Side chains at the interface of a minibinder and an arsenical resistance repressor

The target is a bacterial arsenical resistance operon repressor: MSLLPLQLFKNLADETRLGIVLLLKARGELCVCDLCTALAQSQPKISRHLAMLRESGLLLDRKQGKWVHYRLSPQMPAWAAQVIEQAWLSQQDDVRMMVCRLADGAGCQ

The starting design is an 85-residue minibinder: SQDERFERELEEADEIFDYADMASEQDDVSAREMRRIIRELERVKRVAERIIRESDNEEILFDAEVFKDIVEKAIRKFRERLRRQ

Computed backbone of the complex, before any changes:
């Protein structure tokens, strides 16, 4: 997969897509309802941004029962993964706050 | 504003695409339903194309262009599935 830096930065230059990526970095794998809860956004909006990230090669999806789960692609180029990691390191407090919404029992089964 | 209108149009299109994406994973979707989904996706594609023509906002343009590509891919999936019946 040939991901150019400009394409990565355009993808991440959106608060919703950046939030999704950072949450997946922090938690590893989440379903759409978890992302909606953590980001306080509607499911159709989250779903569009997930589809955009998946098309760009940044995410993988998988089915678990009737739920779809998303994770950062392990086939992402190493340079892109390092950009995401550095962004995540700079935002750990904000990400922790979003993850705390999930710790109150919200989740997909 | 014009940008707010474009955002609302993309959000309305999101519901159609979300339904189509879910349906694409189901084996029991009828040919009639697949043709209906294709018609709705073609309408969404035209909305994205209009936004691409009319917007001068780079973030909206990027979103609309990527979304158009995703919608076109979904249309091709349903058309191929119909062809196999």
């Amino acid at each position: 997969m040939s991901l150019l830096p400009l394409q990565l930065f355009k993808n991440l230059a959106d608060e919703t897509r950046l939030g999704i990526v950072l949450l997946l970095k922090a938690r590893g794998e989440l379903c759409v309802c978890d992302l909606c809860t953590a980001l306080a956004q509607s499911q159709p909006k989250i779903s569009r941004h997930l589809a955009m990230l998946r098309e760009s090669g940044l995410l993988l999806d998988r089915k678990q029962g009737k739920w779809v789960h998303y994770r950062l692609s392990p086939q992402m180029p190493a340079w892109a993964a390092q950009v995401i990691e550095q962004a995540w390191l700079s935002q750990q407090d904000d990400v922790r706050m979003m993850v705390c919404r999930l710790a109150d029992g919200a989740g997909c089964q | 504003s014009q940008d707010e209108r474009f955002e609302r149009e993309l959000e309305e299109a999101d519901e159609i695409f979300d339904y189509a994406d879910m349906a694409s994973e189901q084996d029991d979707v009828s040919a009639r339903e697949m043709r209906r989904i294709i018609r709705e996706l073609e309408r969404v594609k035209r909305v994205a194309e209009r936004i691409i023509r009319e917007s001068d906002n780079e973030e909206i343009l990027f979103d609309a262009e990527v979304f158009k590509d995703i919608v076109e891919k979904a249309i091709r999936k349903f058309r191929e599935r119909l062809r196999r019946q």

The site centers on a helical stretch of the target bearing Q43, P44, S47, R48, A51, M52, R54 and E55, flanked by K10, N11, D14 and R17 and by strand residues D61, K63 and V68. The binder meets it with its first and third helices. All structures and binding effects here come from computation rather than measurement. Each variant is compared with the working design, the best so far, and its mutations are dropped unless stated otherwise.

Binder D18, in the first helix, hydrogen bonds to target S47. What does D to T at position 18 do?

Prediction: Computed binding goes down. No reliable pose emerges, so contacts cannot explain the drop. Threonine branches close to the backbone and may suit this helical position poorly.

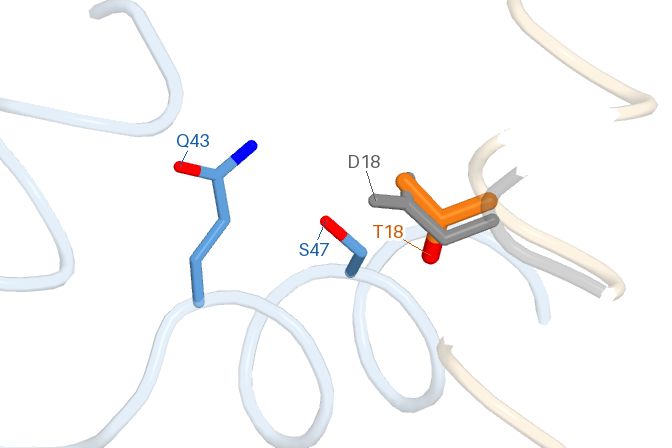
D to T at binder position 18, with the old side chain gray, the new one orange, and target Q43 and S47 blue. In every panel, a dashed line is a polar contact in that particular model; a bond that most other predictions lack is treated as absent in the text.

Binder L10, in the first helix, grazes target R48, while I70, in the third, rests against target A51, M52 and E55. What follows from L to D at position 10 with I to Y at position 70?

Prediction: The calculation strongly disfavors the pair and cannot place the binder with confidence. Tyrosine may be too bulky for the spot isoleucine fills, but either mutation could be responsible.

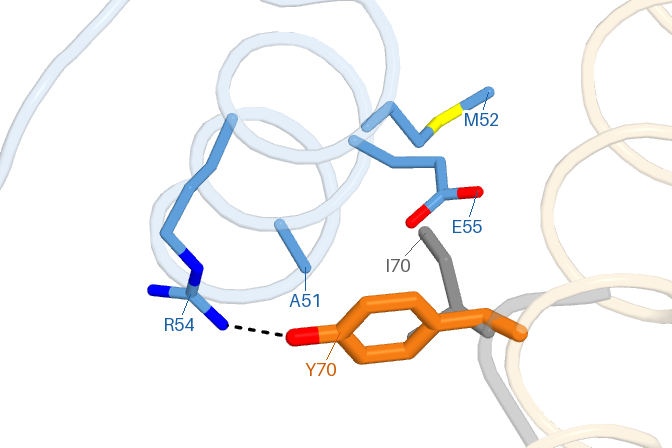
I to Y at binder position 70, with target A51, M52, R54 and E55.

In the binder's third helix, F67 lies against target R48. How does F to D at position 67 fare?

Prediction: Computed binding goes down sharply, and the pose is uncertain. Although aspartate complements arginine in charge, it lacks the broad ring that probably supports R48.

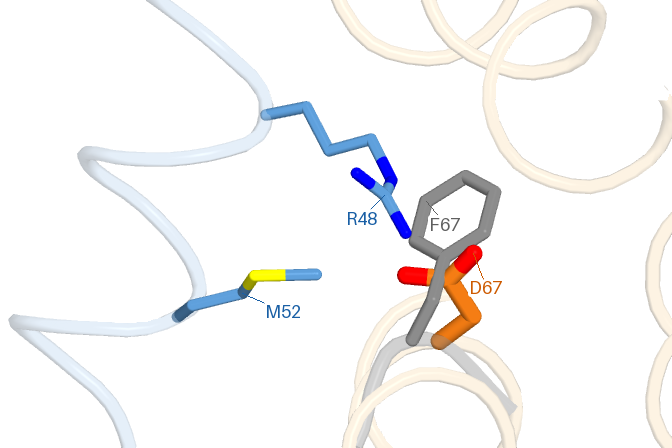
F to D at binder position 67, with target R48 and M52.

The neighboring binder residue, V66, touches target M52. What is the effect of V to W at position 66?

Prediction: This variant is heavily disfavored by the calculation. There is no dependable pose to inspect, but a plausible inference is that tryptophan needs more room than the surface around M52 allows.

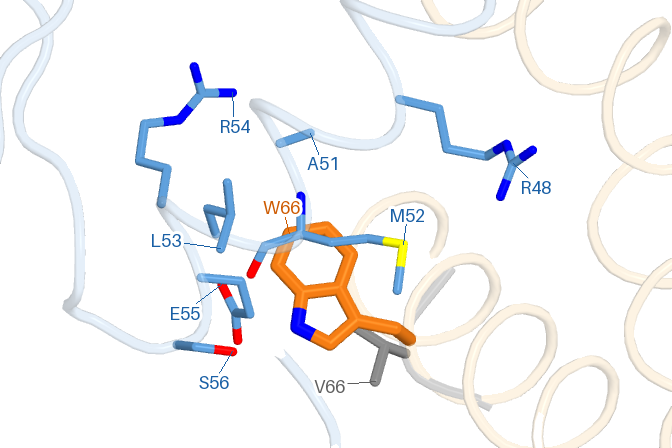
V to W at binder position 66, overlaid on the earlier design's pose, with target R48, A51, M52, L53, R54, E55 and S56.

Binder F62, also in the third helix, contacts target K10, N11 and M52, and binder I70 covers target A51, M52 and E55. What happens with F to Q at position 62 and I to V at position 70?

Prediction: Computed binding goes far down, with no trustworthy pose. Both mutations remove nonpolar surface near M52, which may be the cause, though their shares cannot be separated.

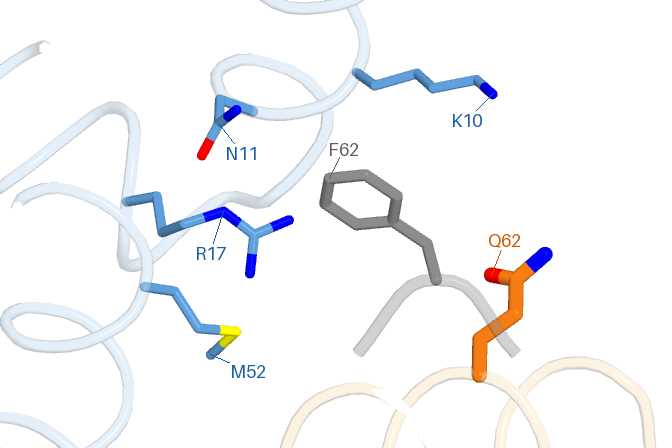
F to Q at binder position 62, with target K10, N11, R17 and M52.

In the first helix, binder E25 lies against target K63 and forms a salt bridge with it. What does E to Y at position 25 bring?

Prediction: Computed binding goes up substantially, and this becomes the working design. Y25 hydrogen bonds to target R54 and D61, packs against D61 and V68, and makes a backbone hydrogen bond with K63. Along the helix, binder F17 gains contact with target R48, and binder D18 now touches and hydrogen bonds to target Q43. A ring tipped with a hydroxyl offers both packing and polar bonding, which apparently outweigh the lost salt bridge.

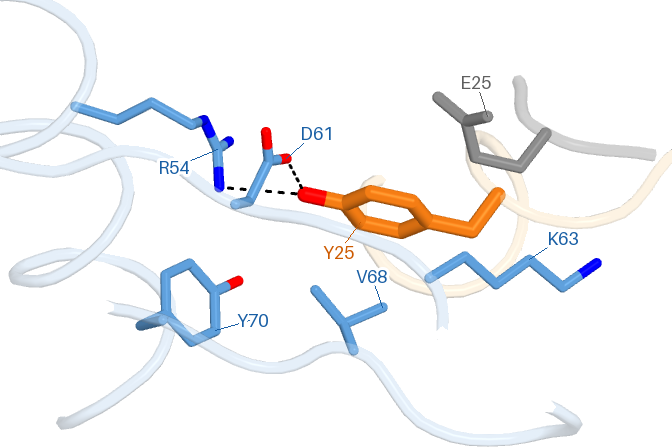
E to Y at binder position 25, with target R54, D61, K63, V68 and Y70.

Binder D14, in the first helix, sits against target P44 and R48 and forms a salt bridge with the arginine. How does D to S at position 14 compare?

Prediction: The calculation disfavors it. Serine touches both residues and hydrogen bonds to R48, but a neutral hydroxyl probably replaces the charge pair only in part. Binder F17 also loses contact with target R48, and binder I70 with target M52.

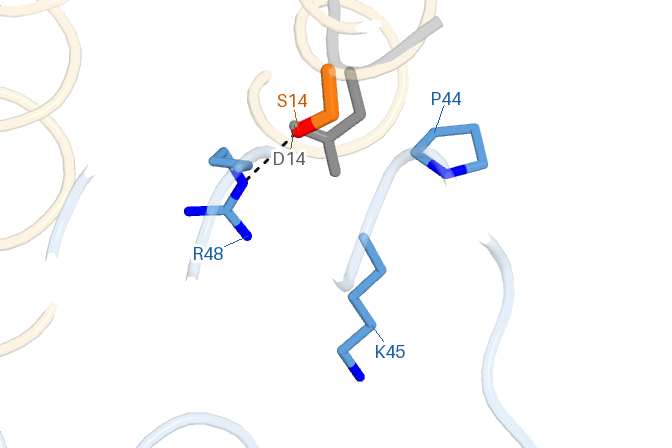
D to S at binder position 14, with target P44, K45 and R48.

Binder D69, in the third helix, has no consistent contact with the target. What comes of D to R at position 69?

Prediction: The mutation is favored by the calculation and joins Y25 in the working design. R69 forms a salt bridge with target E55. The likely benefit is that a long, positive side chain reaches an acidic group that aspartate would tend to repel.

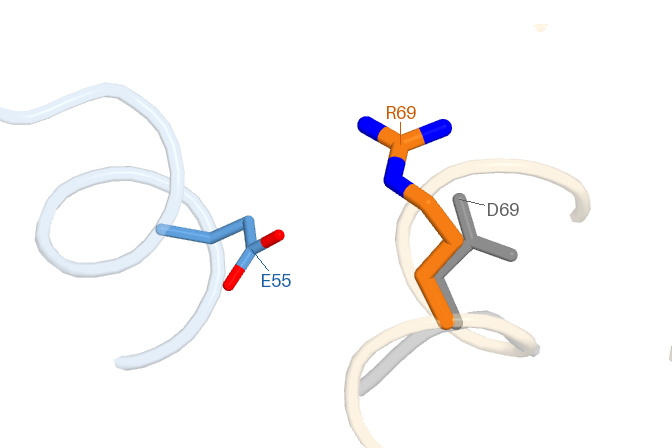
D to R at binder position 69, with target E55.

The ring of binder F67 still rests on target R48. What does F to M at position 67 do?

Prediction: Computed binding goes down. Methionine only brushes R48, and binder F62 loses contact with target K10 and N11, although binder D63 is no longer near the like charge of target D14. A flexible nonpolar chain seems an incomplete substitute for a flat ring.

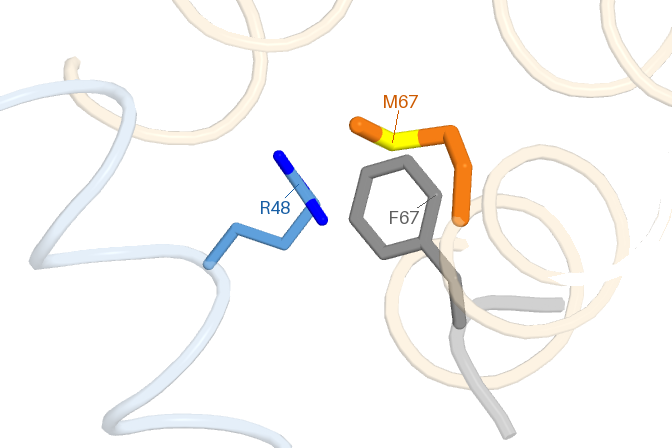
F to M at binder position 67, with target R48.

Binder D18 now hydrogen bonds to target Q43 and S47 and touches both, along with P44. What follows from D to A at position 18?

Prediction: Computed binding is essentially unchanged, and the working design keeps D18. Alanine retains only the P44 contact. The hydrogen bonds may add little over bonds to water, or alanine's preference for helices may offset their loss. The latter would also fit the earlier drop with threonine.

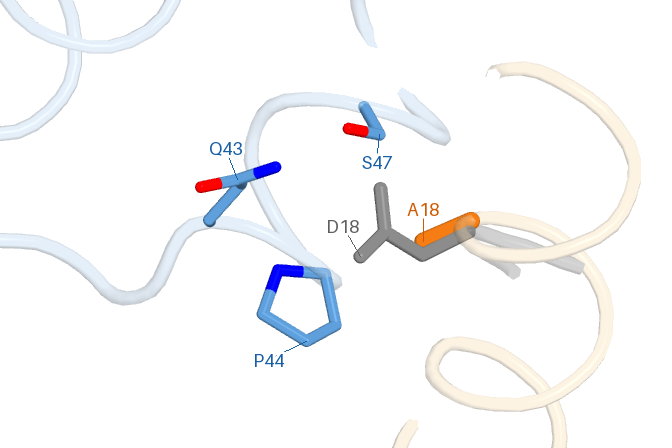
D to A at binder position 18, with target Q43, P44 and S47.

With Y25 and R69 in the binder, and F67 against target R48, how does F to D at position 67 fare this time?

Prediction: Again the calculation strongly disfavors it. Aspartate does form a salt bridge with R48, but binder F62 loses target N11, and binder D63 loses its salt bridge to target R17 along with its proximity to target D14. The new charge pair apparently cannot replace the ring's packing.

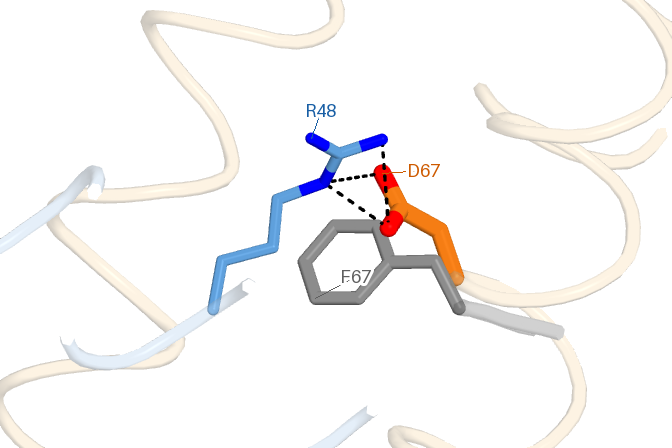
F to D at binder position 67, with target R48.

Binder L10 scarcely reaches target R48, and binder V66 leans on target M52. What is the result of L to I at position 10 with V to G at position 66?

Prediction: Computed binding goes up, and both mutations enter the working design. I10 packs against R48, while G66 hardly meets M52. Binder F62 gains contact with target R17, and binder I70 with R48; binder D63 leaves M52, and binder K73 loses its salt bridge to target E55. Less bulk at 66 may let the helix settle differently, consistent with the tryptophan result, but neither mutation can be credited alone.

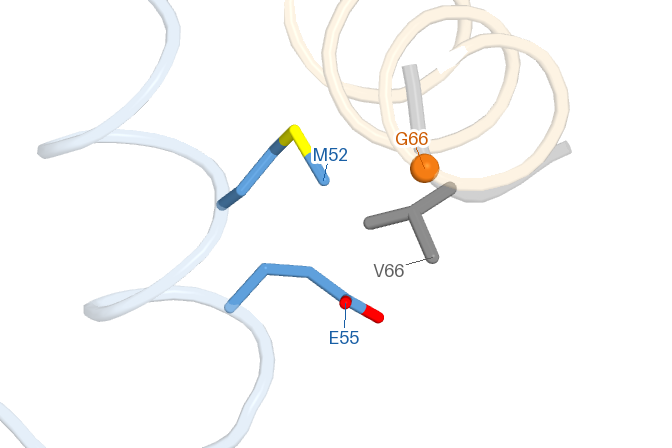
V to G at binder position 66, with target M52 and E55.

Binder D14 touches target P44 and pairs with R48, while binder D18 contacts target Q43, P44 and S47. What happens with D to Y at both positions 14 and 18?

Prediction: Computed binding goes down steeply. Y14 touches and hydrogen bonds to R48 but gives up the salt bridge and P44. Y18 keeps the packing and the Q43 hydrogen bond, while binder D21 takes over the bond to S47. Binder I10 loses R48, and binder F62 loses target R17 and M52. Lost charge and added bulk may both contribute.

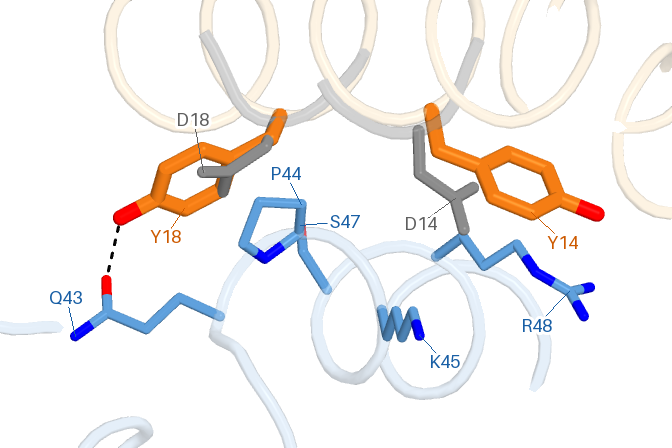
D to Y at binder positions 14 and 18, with target Q43, P44, K45, S47 and R48.

Binder I10 and I70 both touch target R48, and I70 also covers target A51, M52 and E55. What about I to Y at position 10 with I to D at position 70?

Prediction: The calculation disfavors this pair by a wide margin. Y10 still contacts R48. D70 touches A51 and hydrogen bonds to the M52 backbone, but puts a negative charge beside E55, whose salt bridge shifts from binder R69 to K73. Charge repulsion and reduced nonpolar packing are plausible causes, though a cost from Y10 cannot be excluded.

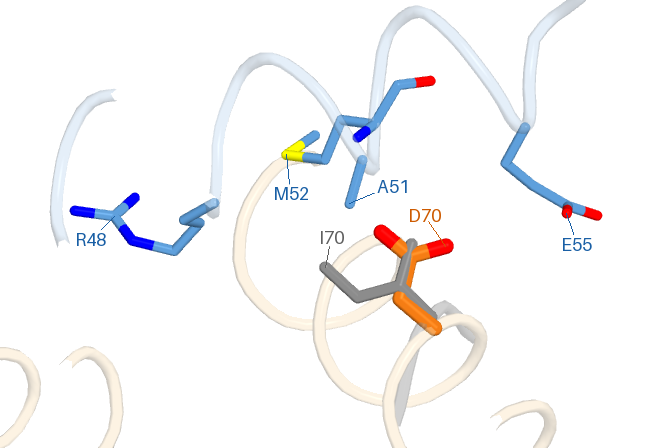
I to D at binder position 70, with target R48, A51, M52 and E55.

Binder D14 pairs with target R48, and binder D18 hydrogen bonds to target Q43 and S47. What does D to K at both positions 14 and 18 do?

Prediction: Computed binding goes down greatly, and no convincing pose is found. The lysines would face a patch carrying target K45 and R48, so repulsion is a reasonable inference.

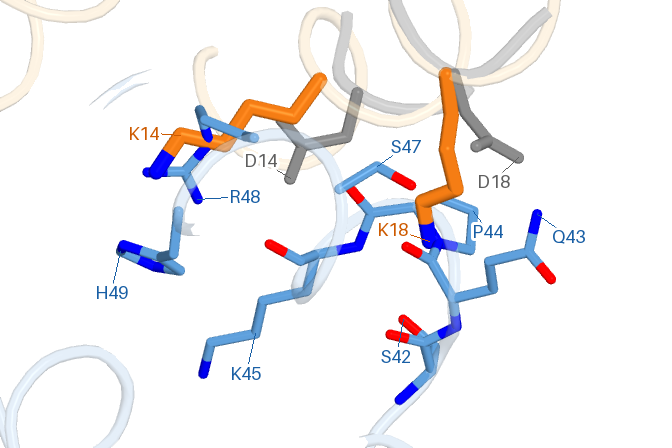
D to K at binder positions 14 and 18, overlaid on the earlier design's pose, with target S42, Q43, P44, K45, S47, R48 and H49.

Besides its salt bridge, binder D14 makes packing contacts with target P44 and R48. How does D to V at position 14 compare?

Prediction: It is strongly disfavored by the calculation. Valine keeps that packing but offers R48 no polar partner. Binder F62 loses target R17 and M52, and target E55 again trades binder R69 for K73. Together with the milder drop for serine in an earlier working design, this suggests that a hydrogen bond helps here and a negative charge helps more.

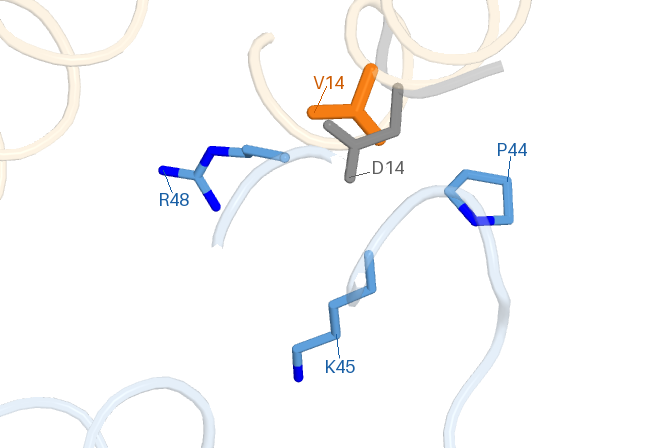
D to V at binder position 14, with target P44, K45 and R48.

Binder D18 contacts target Q43, P44 and S47, while binder Y25 bonds to target R54, D61 and K63 and touches V68. What follows from D to G at position 18 with Y to K at position 25?

Prediction: Computed binding goes down. G18 makes no lasting contact. K25 keeps V68 and the backbone hydrogen bond with K63 but loses the bonds to R54 and D61, while binder E11 gains a salt bridge to target K45. Since alanine was tolerated at 18, suspicion falls on the missing tyrosine, but glycine could also loosen the helix.

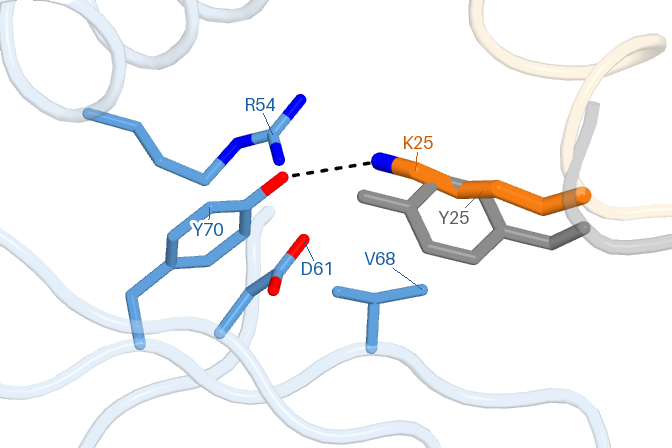
Y to K at binder position 25, with target R54, D61, V68 and Y70.

In the first helix, binder F17 lies across target R48 and A51. What is the effect of F to L at position 17?

Prediction: The calculation heavily disfavors it. Leucine makes no stable contact, and binder D18 loses its hold on target Q43 and its packing against S47, although binder E11 pairs with target K45. Leucine probably lacks the reach and flat face needed here.

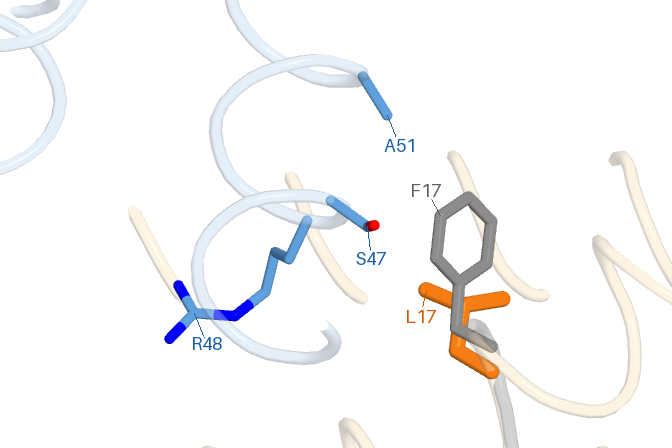
F to L at binder position 17, with target S47, R48 and A51.

The best design overall carries L to I at position 10, E to Y at position 25, V to G at position 66 and D to R at position 69. Its computed binding is far above that of the start, and its interface is modelled with confidence.

Its sequence is: SQDERFEREIEEADEIFDYADMASYQDDVSAREMRRIIRELERVKRVAERIIRESDNEEILFDAEGFKRIVEKAIRKFRERLRRQ

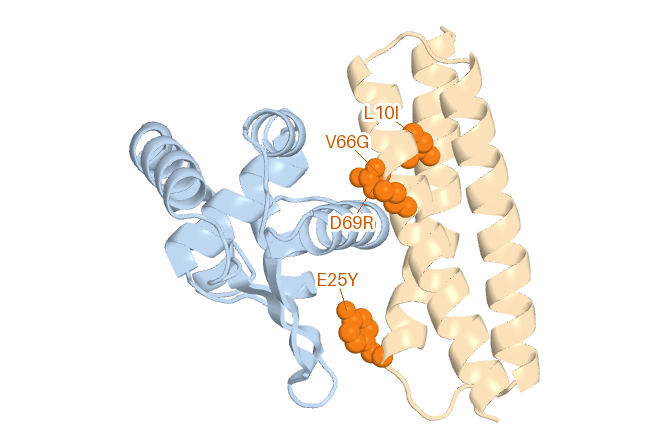
The whole final complex, with the target pale blue, the binder pale orange and side chains that differ from the start as orange spheres.

Against this target, the predictions favor a binder that surrounds target R48 with aromatic rings at binder positions 17 and 67 and an aspartate at 14. They also favor tyrosine at 25, linking target R54 and D61, and arginine at 69, facing target E55. Paired mutations give less direct support for keeping nonpolar F62 and I70 over target M52, and for combining isoleucine at 10 with glycine at 66. Binder D21 and D63 form salt bridges with target R54 and R17 but are untested, and position 18 accepts aspartate or alanine.

The predictions argue against tryptophan at 66, threonine at 18, lysines together at 14 and 18, and probably an acid at 70. They also disfavor removing the charge at 14 or the rings at 17 and 67, even when the replacement keeps some packing or adds a salt bridge.